# Mutating a minibinder against a cyanobacterial DUF2811 protein

The target is a DUF2811 domain-containing protein from Cyanophyceae.

Target sequence: MNTFVSILAEIPEELHESLANYLETHPNWDQDRVFTAALSLFLLQNGDQAKNYRSCARVYLETIFEQPF

Starting binder sequence: NSLDVKKIFEKEDGDNNKIEFVVDYEEDGVKYGFELILSFKKGASKEDIIDAFEVFILMLEAFYKHSKDEKLKKEILEEIKEAKEELKKIKQ

Co-folded model of the target and the binder:
């Protein structure tokens, strides 16, 4: 994955607090990594006939293990 | 350290199919649970089933590469070989 995009999104305050706490206690994680993992997993598990589910799986695994596959 | 794998194919909803792979991988106290559930409103095509198996194999290969436990790596490798054999039969 050599191309990145930025998006602006609003999340509930309680979720943001949970994210902040997670990042404070998990130094190998950052906000970008968390959102990439969460979004790729959601699309993989909930994508309707997602023709990109192989790529979503690859992104998820690369994010979780911090290495290309 | 452990690997637990379940494969489920559901066809009883005539307009929907589900393909489910549940893989629980744990090494050195860290758990990497993964549940792949794919739903198809008009039923899974052969290509959909092939793609699902390829994702399942990709996941197992990632676990194999990540693992430092030689006994577990052998177990993961056997799961990969079995999955590739099943994929080969599907492609016939």
């Amino acid at each position: 994955m050599n191309t990145f995009v930025s998006i602006l999104a609003e999340i509930p305050e309680e979720l943001h607090e949970s994210l902040a706490n997670y990042l404070e206690t998990h130094p190998n994680w950052d906000q970008d990594r968390v959102f990439t993992a969460a979004l790729s997993l959601f699309l993989l598990q909930n994508g309707d006939q997602a023709k990109n589910y192989r790529s979503c799986a690859r992104v998820y695994l690369e994010t979780i293990f911090e290495q290309p596959f | 350290n452990s690997l637990d794998v379940k494969k489920i194919f559901e066809k009883e909803d005539g307009d929907n199919n589900k393909i489910e792979f549940v893989v629980d991988y744990e090494e050195d106290g860290v758990k990497y649970g993964f549940e792949l559930i794919l739903s198809f409103k008009k039923g899974a095509s052969k290509e959909d089933i092939i793609d699902a198996f390829e994702v399942f194999i990709l996941m197992l290969e990632a676990f194999y590469k990540h693992s430092k436990d030689e006994k577990l790596k052998k177990e993961i490798l056997e799961e990969i070989k079995e999955a590739k054999e099943e994929l080969k039969k599907i492609k016939q």

Every structure and binding outcome here is computed, not measured.

## The binder's helix and third strand

Is predicted binding better with tyrosine in place of the binder's Leu38, proline in place of Glu54 and methionine in place of Leu58?

Not better; it is about unchanged. Originally, Leu38 touches target Tyr53, Glu54 forms a salt bridge with target Arg54, and Leu58 rests on target Arg58 and Leu61. The mutant cannot be placed reliably, leaving the tie unexplained. The starting design remains the template, which is replaced only when a mutant improves on it.

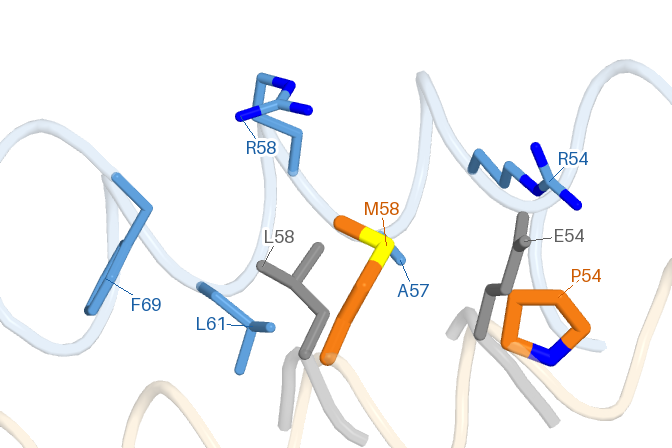
Methionine at 58 and proline at 54 (orange) replace the old side chains (gray) near target Arg54, Arg58 and Leu61 (blue). These views use one predicted model apiece and draw its polar contacts as dashes; the discussion ignores those that don't recur across predictions.

Do phenylalanine in place of Gly33, isoleucine in place of Phe34 and tyrosine in place of Phe63 reduce affinity?

No, predicted affinity seems steady. In the template, Phe34 meets target Leu41, Leu44 and Tyr60, Phe63 meets target Phe65, and Gly33 has no consistent partner. The mutant's contacts are too uncertain to compare.

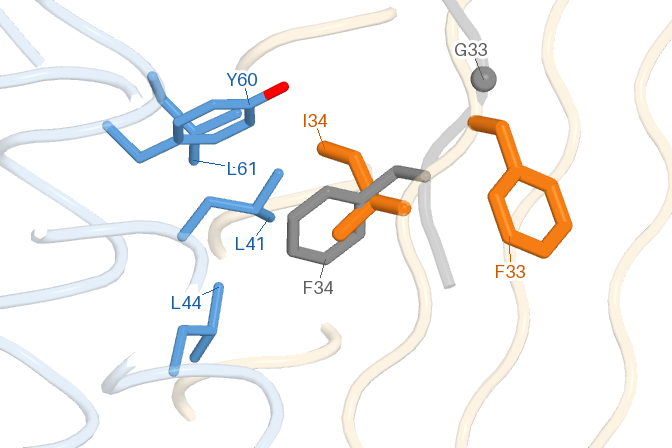
Isoleucine at 34 and phenylalanine at 33, with target Leu41, Leu44 and Tyr60.

Is binding worse or better with phenylalanine in place of Leu36, tryptophan in place of Glu54 and valine in place of Leu58?

Worse, by prediction, and no dependable complex emerges. Phenylalanine might crowd target Leu44, which Leu36 touches, while valine might fall short of target Arg58 and Leu61.

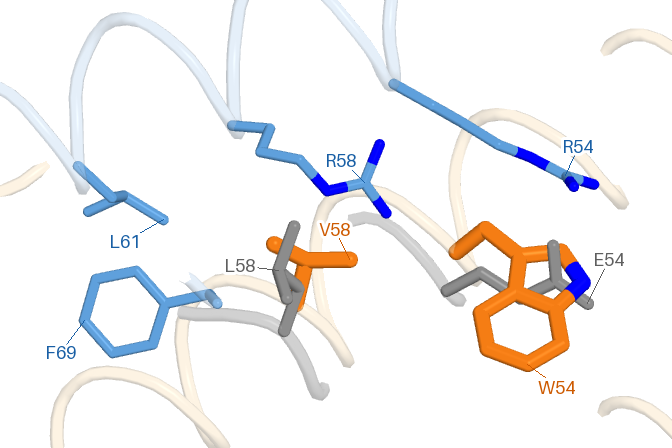
Valine at 58 and tryptophan at 54, with target Arg54, Arg58 and Leu61.

## Around target Tyr53 and Phe65

True or false: a mutant with histidine in place of Ile37 and phenylalanine in place of both Glu47 and Ala52 would outbind the template?

False, they roughly tie in the prediction. His37 gains a backbone hydrogen bond to target Gln49, but binder positions 52 and 35 lose theirs to target Tyr53 and Gln45. Asp51 also leaves that tyrosine, and position 47 stays unengaged. Gains and losses may cancel.

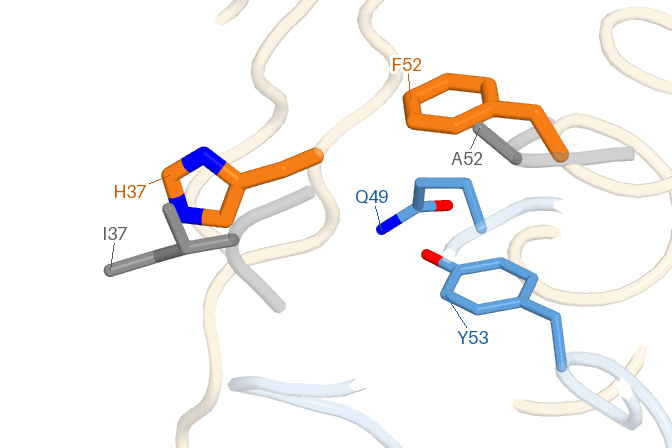
Histidine at 37 and phenylalanine at 52, with target Gln49 and Tyr53.

Would phenylalanine in place of Asp51 and glutamate in place of His66 mature affinity?

No, they erode predicted affinity. Asp51 lies against target Tyr53 and His66 against target Phe65. The new arrangement is uncertain, but a negative charge would plausibly suit the nonpolar Phe65 ring poorly.

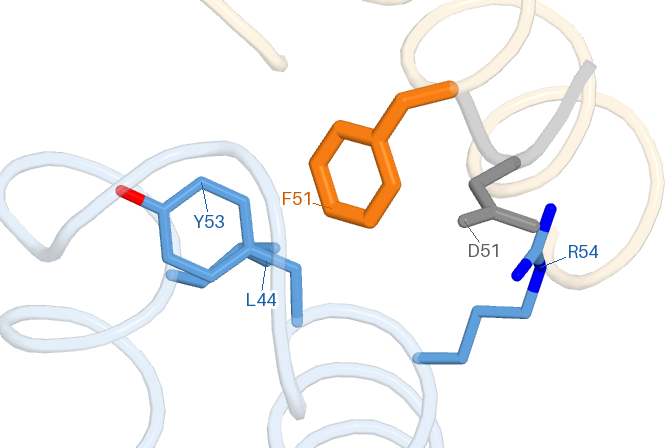
Phenylalanine at 51, with target Leu44, Tyr53 and Arg54.

Do lysine in place of Leu38 and methionine in place of Ala62 damage binding?

They don't; modelled binding improves, and this mutant becomes the template. Lys38 keeps leucine's contact with target Tyr53 and adds hydrogen bonds to that residue and the backbone of target Gly47. Met62 retains alanine's partners, target Leu61, Phe65 and Phe69, and extends to target Glu62 and Gln67. Either longer side chain could account for the gain.

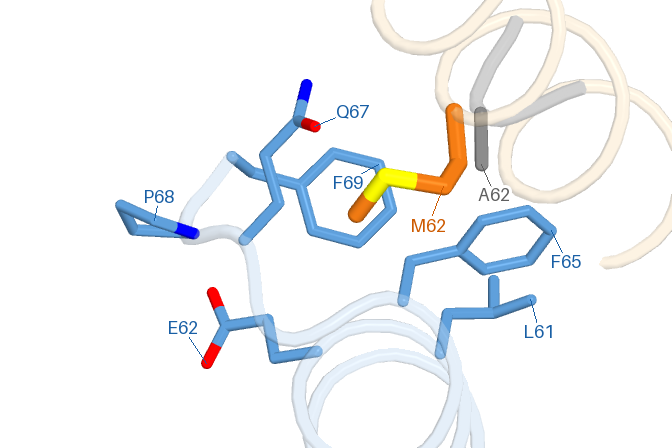
Methionine at 62, with target Leu61, Glu62, Phe65, Gln67 and Phe69.

Is binding better with serine in place of Tyr32, alanine in place of Phe34 and threonine in place of Lys38?

No, it is predicted to be worse. Ser32 keeps target Phe65 but loses target Ile64, Ala34 loses target Tyr60, and Thr38 lacks lysine's hydrogen bonds. A new salt bridge from Asp51 to target Arg54 apparently cannot compensate for the shortened side chains.

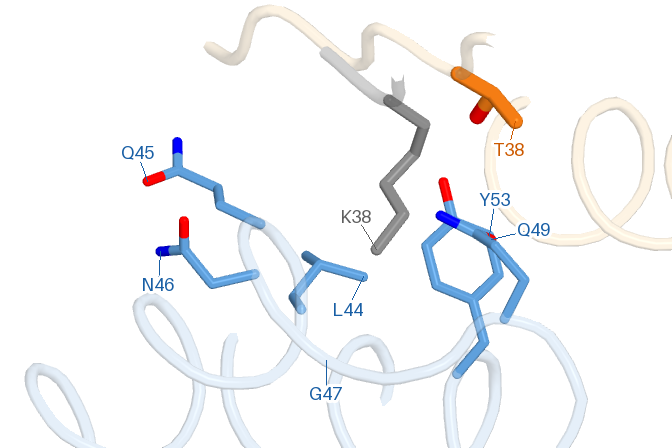
Threonine at 38, with target Gly47, Gln49 and Tyr53.

Do methionine in place of Phe34, serine in place of Leu58 and isoleucine in place of Met59 reduce affinity?

Yes, computed affinity drops sharply. The original residues cover a patch including target Tyr60, Leu61 and Phe69. Small, polar serine may leave part of it bare, though there is no trustworthy mutant structure to check.

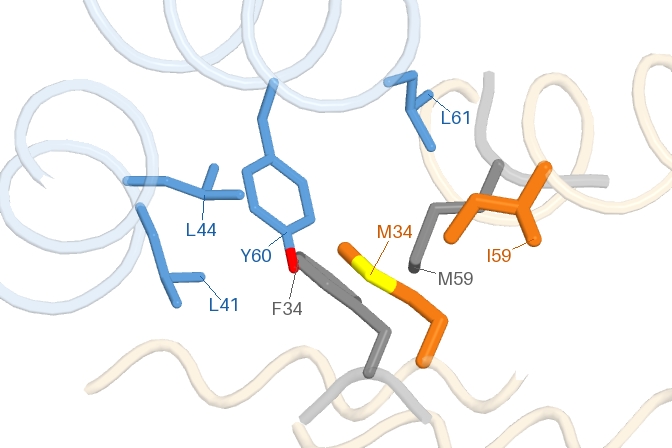
Methionine at 34 and isoleucine at 59, with target Tyr60 and Leu61.

Is binding worse or better with glutamine in place of Tyr25 and histidine in place of Tyr32?

Far worse, as modelled. Both tyrosines lean on target Phe65, and Tyr32 also on target Ile64. The mutant's placement is unresolved, but smaller, more polar residues probably cover this hydrophobic surface poorly.

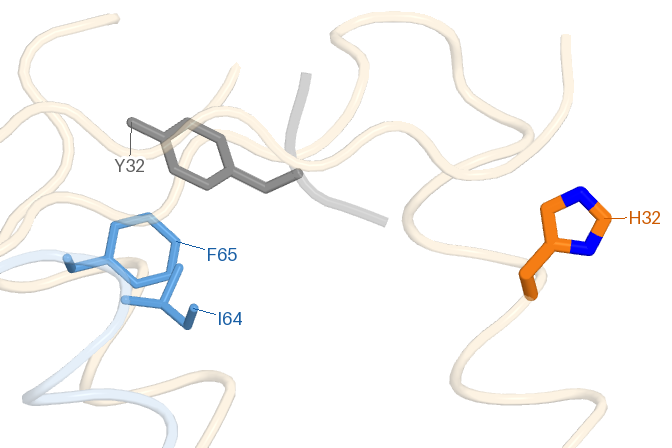
Histidine at 32, overlaid on the template's pose, with target Ile64 and Phe65.

## Beside target Gln45 and Leu61

True or false: aspartate in place of Glu35, asparagine in place of Asp48 and leucine in place of Ala52 would improve on the template?

True, predicted binding improves, and all three carry forward. Asp35 keeps the backbone hydrogen bond to target Gln45, while neither Asn48 nor Leu52 touches the target consistently. Elsewhere, Lys65 gains a backbone hydrogen bond to target Gln67. The mutated residues' own contacts do not explain the gain.

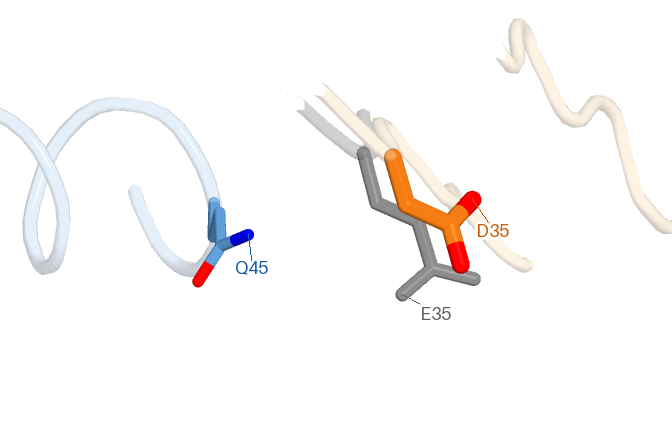
Aspartate at 35, with target Gln45.

Would asparagine in place of Val30 and threonine in place of Met59 count as affinity-maturing?

Yes, they mature predicted affinity and join the template. Position 30 stays off the interface, and Thr59 meets target Leu61 as methionine does. Neighbours shift: Phe34 trades target Leu61 and Phe65 for Leu44, Leu58 trades target Arg54 for Ala57, and Val55 picks up that arginine. The benefit may come from this repacking.

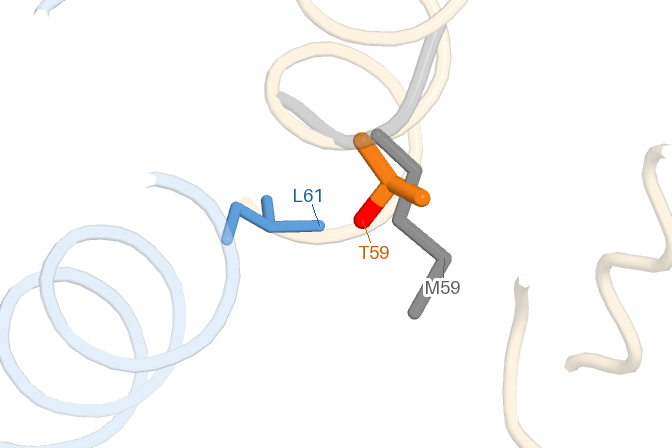
Threonine at 59, with target Leu61.

## Facing target Ala57

Do serine in place of Asp51, glutamate in place of Val55 and arginine in place of Lys65 damage binding?

They do; predicted binding suffers greatly. Asp51 touches target Ala50, Val55 sits against target Tyr53, Arg54 and Ala57, and Lys65 engages target Gln67 and Pro68. Burying a charge in valine's place could be costly, though the mutant's geometry is uncertain.

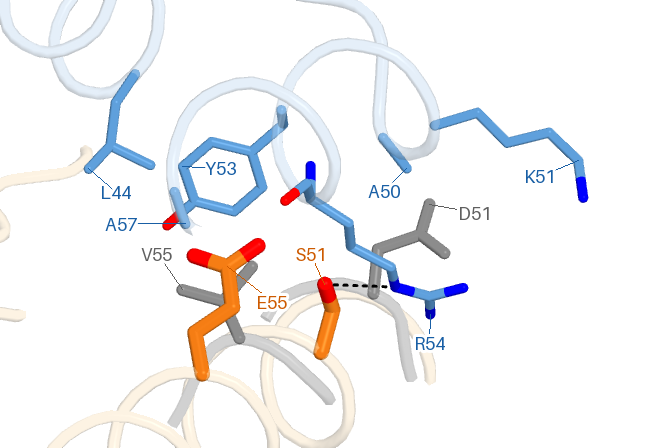
Glutamate at 55 and serine at 51, with target Ala50, Tyr53 and Ala57.

Is binding better with phenylalanine in place of Val55, tryptophan in place of Leu58 and histidine in place of Lys65?

No, it is computed to be far worse. Phe55 keeps valine's partners, but Trp58 loses target Phe69 and His65 disengages. Despite new hydrogen bonds elsewhere, Phe34 leaves target Tyr60, and Lys38 loses its bonds to the backbone of target Leu44 and Gln45. The bulky rings may push the binder out of position.

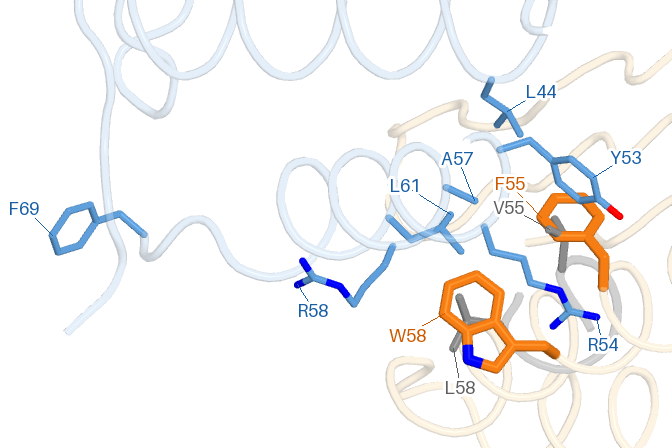
Tryptophan at 58 and phenylalanine at 55, with target Tyr53, Ala57 and Phe69.

## From target Leu44 to the tail

Do leucine in place of Phe34, valine in place of Leu36 and glycine in place of Asp51 reduce affinity?

No, predicted affinity rises, making this the template. Leu34 keeps target Leu44 and Tyr60 but not Leu41, Val36 keeps target Leu44 but not Gln45, and Gly51 only grazes target Tyr53. Glu54 loses its salt bridge to target Arg54. Smaller residues may seat more easily, but the contacts give no clear reason.

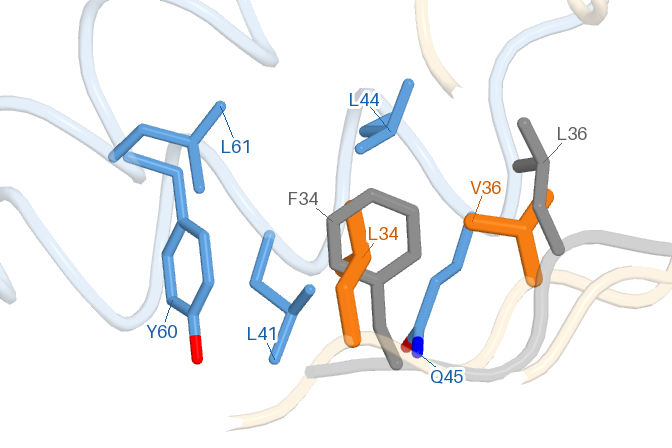
Leucine at 34 and valine at 36, with target Leu41, Leu44 and Tyr60.

Is binding worse or better with arginine in place of Lys38 and lysine in place of Leu52?

Worse, the prediction says. Lys38 hydrogen-bonds to the backbone of target Leu44, Gln45 and Gly47, whereas Arg38 merely brushes that glutamine. Lys52 keeps contact with target Tyr53 and adds a bond to target Leu44's backbone, apparently too little in exchange. Arginine's broad tip may not fit where lysine's does.

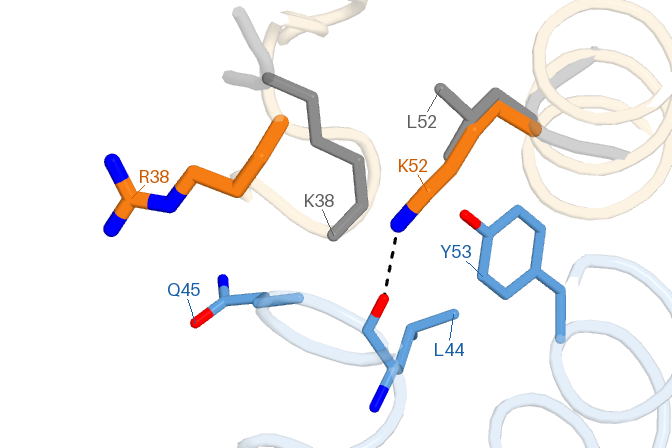
Arginine at 38 and lysine at 52, with target Leu44, Gln45 and Tyr53 and the template overlaid on the mutant's pose.

True or false: a mutant with leucine in place of Tyr25 and alanine in place of Met62 would outbind the template?

False, it is expected to fall far short. Leu25 loses target Phe65, and Ala62 loses target Glu62 and Gln67. Leu58 also parts from target Arg54, and Lys65 from target Gln67. Reduced coverage near the target's tail is a likely cause, though the two mutations cannot be separated.

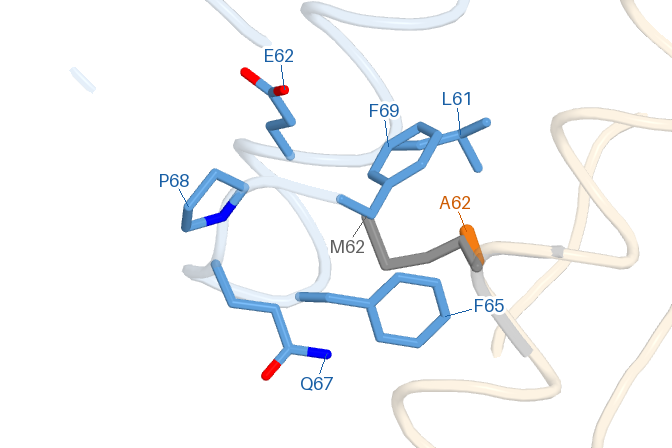
Alanine at 62, with target Glu62, Phe65 and Gln67.

## The whole interface

The best design is the template that gains Leu34, Val36 and Gly51, on top of Asn30, Asp35, Lys38, Asn48, Leu52, Thr59 and Met62. It is predicted to bind far better than the start, with a confidently modelled interface.

Final sequence: NSLDVKKIFEKEDGDNNKIEFVVDYEEDGNKYGLDVIKSFKKGASKENIIGLFEVFILTLEMFYKHSKDEKLKKEILEEIKEAKEELKKIKQ

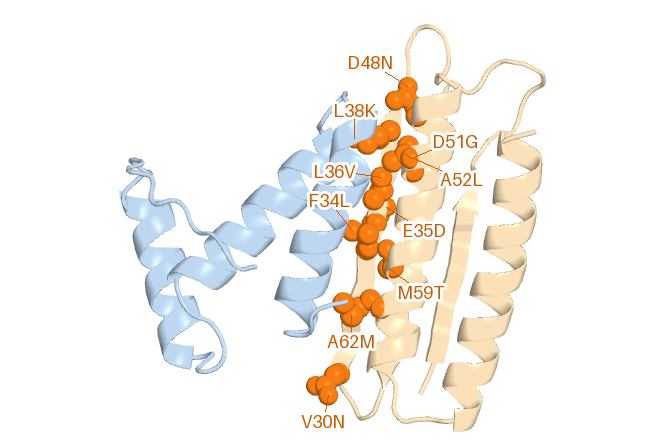
The final complex, with the target pale blue, the binder pale orange and changed side chains as orange spheres.

The predictions favor broad, mostly nonpolar coverage, although every mutation is tested alongside others. Target Phe65 is best surrounded by the binder's Tyr25, Tyr32, Phe63 and His66 rings, with the long Met62 and Lys65 reaching the target's tail. Along the target's helix, moderate sizes suit the binder: Val55 against target Tyr53 and Ala57, and Leu58 and Thr59 against target Leu61.

On the binder's strand, they favor aliphatic Leu34 and Val36 over target Leu44, a backbone hydrogen bond from position 35 to target Gln45, and lysine at 38 to bond with the target's backbone. The salt bridge from binder Glu54 appears dispensable.

They argue against shrinking the binder's Tyr25, Tyr32 or Met62, replacing Lys38 even with arginine, putting charge or bulk at 55, and making 58 much smaller or larger.